Researcher: The target is an ArsR family transcriptional regulator from Burkholderiaceae, possibly just one domain: MDYTPGISHLASLLADPGRAAMLWALMDGSARPAGELALIAGLSASSTSGHLARLSEGGLLVAETRGRNRYYRLAAPEIGVAIEALASASLASQPPRLRAVPVSRTAPPALRQARLL

The starting design is an 80-residue minibinder: MARTEAEIEQALAALDRAEQSTRRMFRRQLRRLFETVTDAEELQRDLPRLQQQFLANLREIRALQAERRRELRRARRRRR

How does it sit?

Modeller: The structures and outcomes here are model predictions, plausible but untested by experiment. The binder lays two helices against the target. Its Phe26, Gln51, Phe54 and Leu55 gather around target Trp24, while its Phe34, Leu43 and Leu47 cover a helical stretch that includes target Ala25 and Ile40. Both helices also meet the target's C-terminal region, from Thr106 onward.

Researcher: What does M25Q do?

Modeller: It ranks lower. Binder Met25, in the first helix, rests against target Thr106 and Pro108, and with glutamine the model finds no reliable pose. A polar amide is probably a poorer partner for the proline ring than methionine's greasy chain.

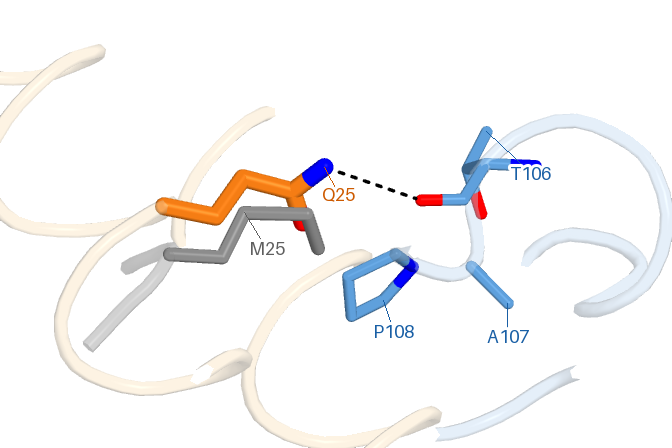
M25Q beside target Thr106, Ala107 and Pro108, with the old side chain gray, the new one orange and target residues blue. In every panel, a dashed line is a polar contact in that particular model; a bond that most other predictions lack is treated as absent in the text.

Researcher: And A40M, in the second helix?

Modeller: Predicted affinity decreases. Binder Ala40 touches target Leu39, and the methionine version cannot be placed with confidence. There may be too little room for a long side chain.

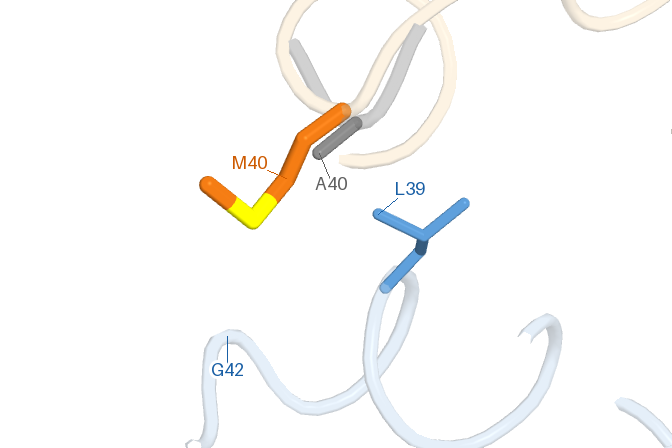
A40M laid onto the earlier pose, with target Leu39 and Gly42.

Researcher: How does R23M fare?

Modeller: Lower than the baseline. Binder Arg23, in the first helix, forms a salt bridge with target Glu84. Methionine has no charge to offer the carboxylate, which may be why the pose becomes uncertain.

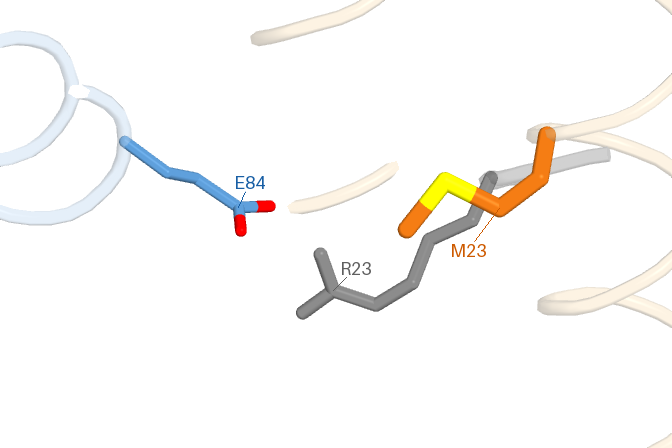
R23M with target Glu84.

Researcher: What about I61K?

Modeller: Predicted affinity decreases sharply. Binder Ile61, in the second helix, makes a hydrophobic contact with target Leu111, and lysine leaves no dependable pose. Pressing a charge against leucine is likely costly.

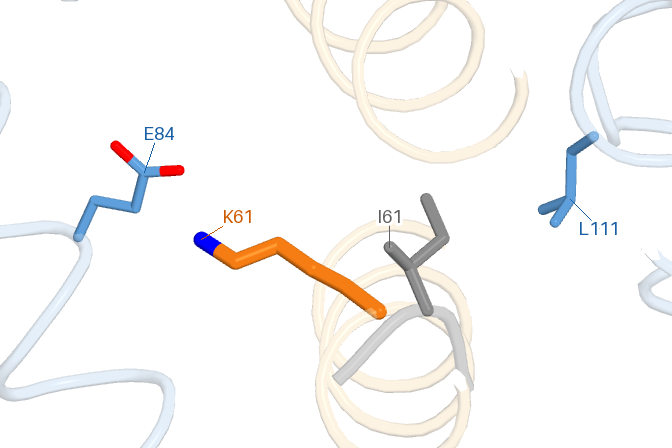
I61K laid onto the earlier pose, with target Glu84 and Leu111.

Researcher: Suppose A11K/F34Y/R59M are made together?

Modeller: That design ranks lower. In the baseline, binder Ala11 grazes target Leu117, and binder Phe34 lies against target Ala25, Arg32 and Glu36. Binder Arg59 touches target Leu91, near the like charge of target Arg99. Methionine would remove that repulsion, but the variant has no trustworthy pose, and the blame cannot be assigned to one edit.

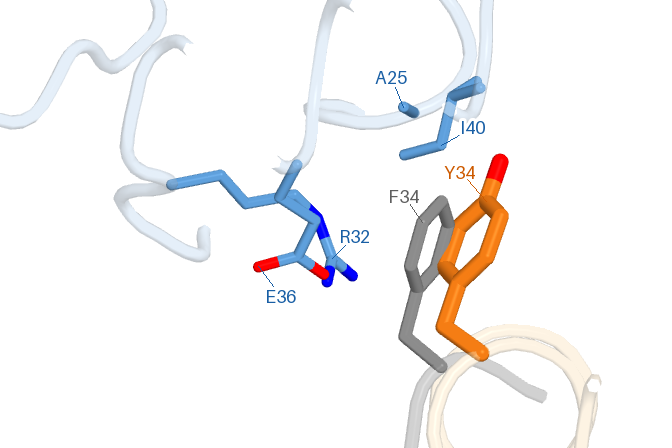
F34Y with target Ala25, Arg32, Glu36 and Ile40.

Researcher: What happens with L47H?

Modeller: It ranks higher and becomes the baseline. Binder Leu47, in the second helix, touches target Ile40; histidine keeps that contact and reaches target Trp24 and Ala25. Binder Phe34 and Gln44 also settle against that isoleucine. The flat ring seems to fill the space between these target residues better than a branched chain.

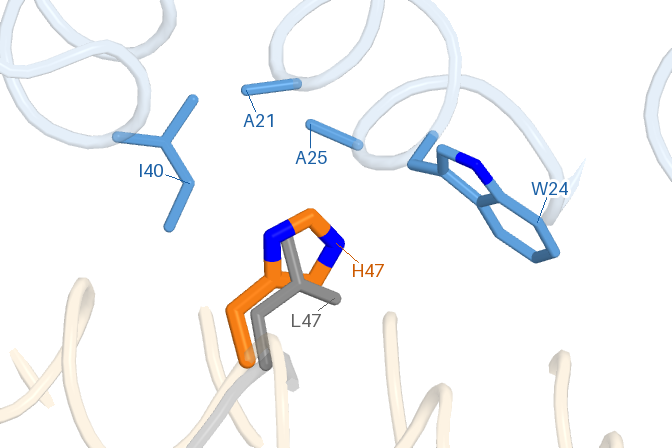
L47H with target Ala21, Trp24, Ala25 and Ile40.

Researcher: And Q44R, a turn away?

Modeller: The ranking is essentially unchanged, so the baseline stays. Like binder Gln44, arginine hydrogen-bonds to the backbone of target Leu39 and leans on target Ile40. Its added contact with target Gly42 brings no evident gain.

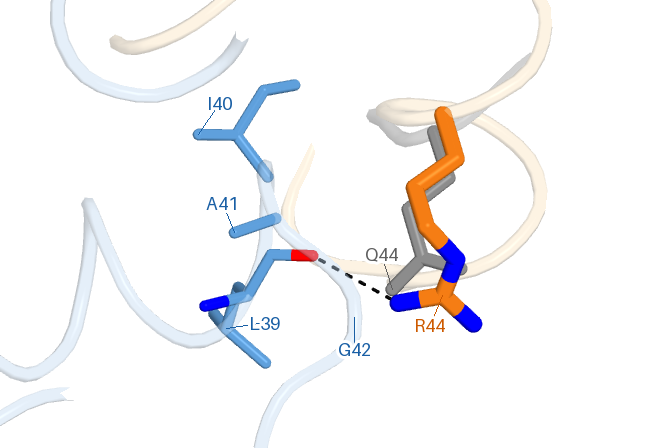
Q44R with target Leu39, Ile40, Ala41 and Gly42.

Researcher: What does L55D give?

Modeller: A far lower rank. Binder Leu55, in the second helix, sits against target Ala87, and aspartate leaves the placement unresolved. A short, charged side chain probably loses hydrophobic contact while being expensive to strip of water.

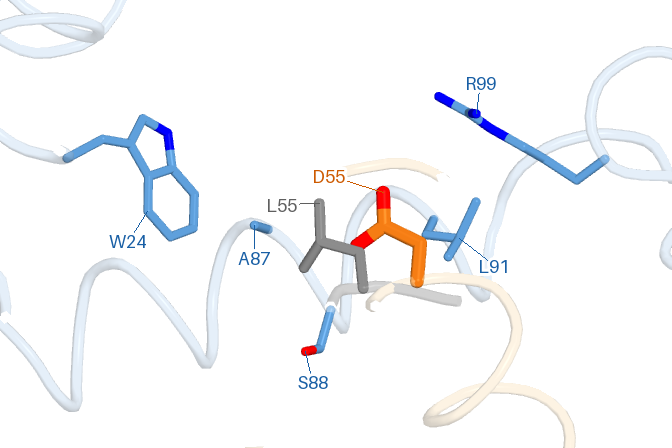
L55D with target Trp24, Ala87, Ser88, Leu91 and Arg99.

Researcher: How about the pair Q44R/Q53N?

Modeller: Predicted affinity increases, and both edits carry forward. Binder Arg44 again adds contact with target Gly42. In the same helix, binder Gln53 hydrogen-bonds to target Thr106, while the shorter asparagine bonds to that residue's backbone. Binder Ala56 and Asn57 gain hydrogen bonds to target Arg105, the alanine through its backbone. Since Q44R alone is neutral, Q53N likely makes the difference, perhaps by drawing this target loop closer, though it may need its partner.

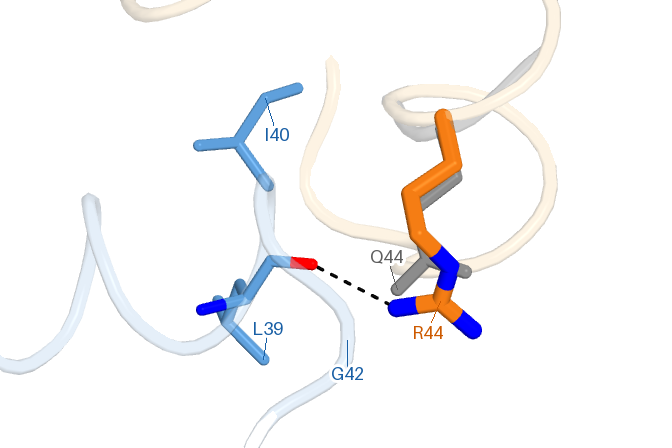
Q44R with target Leu39, Ile40 and Gly42.

Researcher: And F26T/N57L?

Modeller: The design ranks much lower, with no convincing pose. Binder Phe26 contacts target Trp24 and Met27, and threonine has far less surface to cover them. Binder Asn57 touches target Leu111 and hydrogen-bonds to target Arg105 and the Thr106 backbone, bonds that a leucine side chain cannot make. Either loss could be responsible.

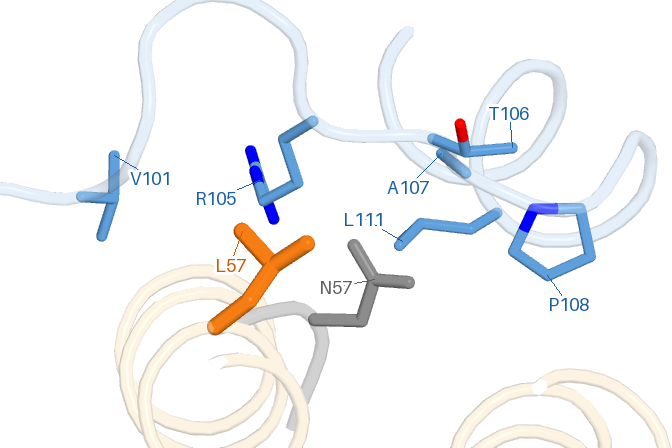
N57L laid onto the earlier pose, with target Val101, Arg105, Thr106, Ala107, Pro108 and Leu111.

Researcher: What comes of L30Y/Q51W/A56W?

Modeller: A large decrease in predicted affinity. In the baseline, binder Leu30 meets target Ala25 and Asp28, binder Gln51 meets target Trp24, and binder Ala56 meets target Arg105. With bulky aromatics at these sites, the model cannot settle on a pose. Crowding is plausible, but no single edit is isolated.

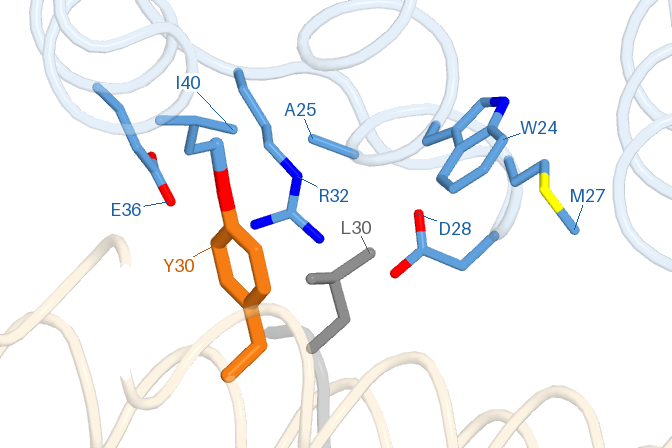
L30Y with target Trp24, Ala25, Met27, Asp28, Arg32, Glu36 and Ile40.

Researcher: What about L55I/L64A, both in the second helix?

Modeller: It ranks about level, and neither edit is kept. Binder Ile55 retains leucine's contacts with target Trp24 and Ala87 and adds Glu84 and Ser88, while binder Arg59 gains hydrogen bonds to that serine. Shortening binder Leu64 loses its contact with target Arg115. Gains and losses may cancel, but position 55 appears to tolerate another hydrophobic residue.

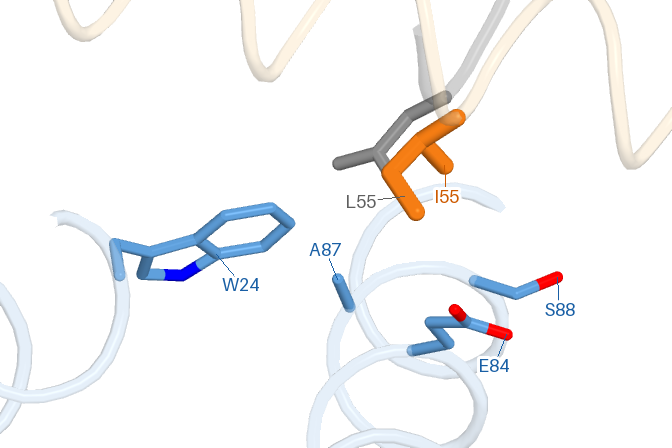
L55I with target Trp24, Glu84, Ala87 and Ser88.

Researcher: And R59L?

Modeller: Predicted affinity hardly moves, so the arginine stays. Binder Arg59 only brushes target Leu91 and Arg99. Leucine makes firmer contact with that target leucine and removes a positive charge, yet this position seems to contribute little either way.

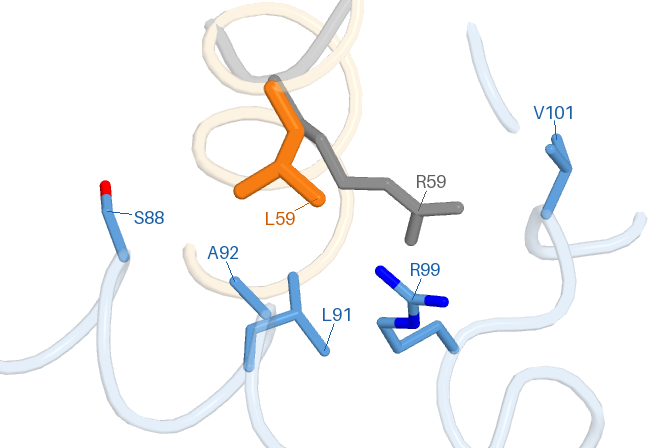
R59L with target Ser88, Leu91, Ala92, Arg99 and Val101.

Researcher: What does S21A do, in the first helix?

Modeller: It ranks higher and is the new baseline. Both serine and alanine at this binder position touch target Pro108, and binder Leu64 loses its contact with target Arg115, so the contacts do not explain the gain. Alanine may better suit the nonpolar ring, and it generally favors helices.

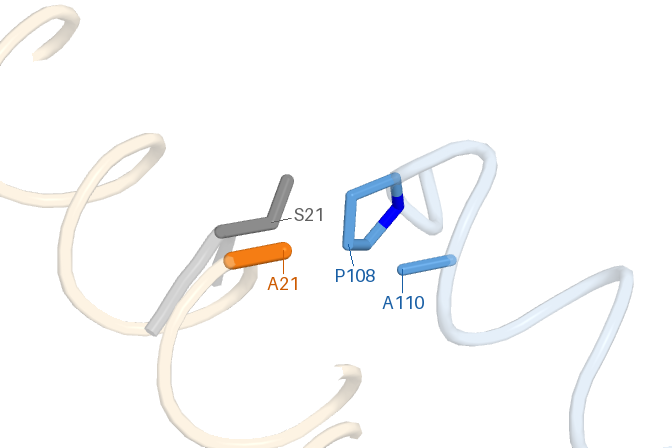
S21A with target Pro108 and Ala110.

Researcher: How does Q51I/A56G/A63Q fare?

Modeller: Predicted affinity increases, and these second-helix edits all carry forward. Binder Ile51 replaces glutamine's contact with target Trp24 with a more hydrophobic one. Binder Gly56 only skims target Arg105, which alanine rested against, and binder position 63 has no lasting target contact before or after. Isoleucine against the indole is an appealing explanation, but the credit belongs to the set.

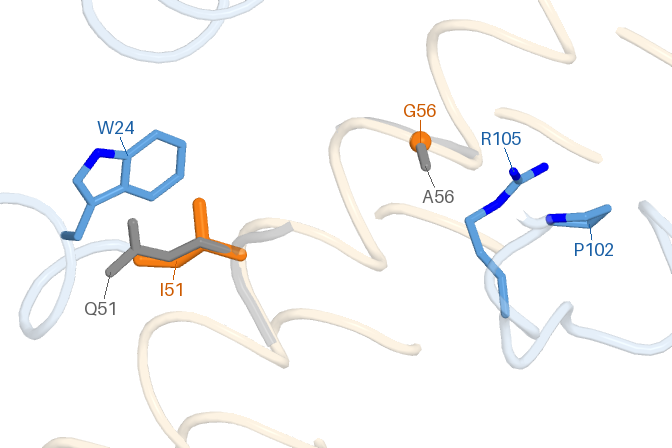
Q51I/A56G with target Trp24, Pro102 and Arg105.

Researcher: And R27K?

Modeller: The rank holds roughly steady, and the baseline is retained. In the binder's first helix, lysine lies against target Asp28 just as Arg27 does, so either positive side chain seems acceptable. Binder Arg3 loses its hydrogen bond to the target Leu117 backbone and binder Leu43 loses contact with target Ile40, without apparent cost.

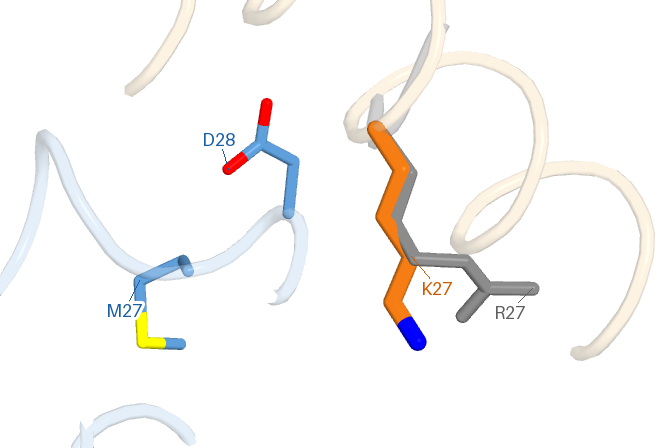
R27K with target Met27 and Asp28.

Researcher: Which design is best overall?

Modeller: The one carrying S21A/Q44R/L47H/Q51I/Q53N/A56G/A63Q, which ranks far higher than the start and has a confidently predicted interface: MARTEAEIEQALAALDRAEQATRRMFRRQLRRLFETVTDAEELRRDHPRLIQNFLGNLREIRQLQAERRRELRRARRRRR

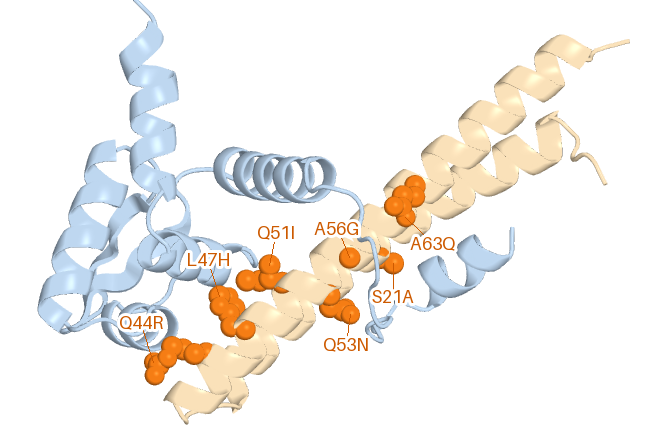
The final complex, with the target pale blue, the binder pale orange and side chains that differ from the start as orange spheres.

Researcher: So what does this target want from a binder?

Modeller: The predictions favor a snug, largely nonpolar cover for target Trp24, Ala25 and Ile40. Histidine at binder position 47 links these residues, supported in the best design by binder Phe26, Leu30, Phe34, Ile51 and Phe54. They also favor leucine or isoleucine at binder 55 against target Ala87, binder Ile61 against target Leu111, and binder Ala21 and Met25 against target Pro108.

Polar groups are favored where they have partners: binder Arg23 with target Glu84, and binder Asn53 and Asn57 with the target's Arg105 and Thr106 loop. Binder Glu60 also forms salt bridges with target Arg105 and Arg115, though its importance is untested. Binder positions 27, 44 and 59 allow some variation.

The predictions argue against aspartate at binder 55, lysine at 61, glutamine at 25, methionine at 23 or 40, and adding large aromatics at 30, 51 and 56 together.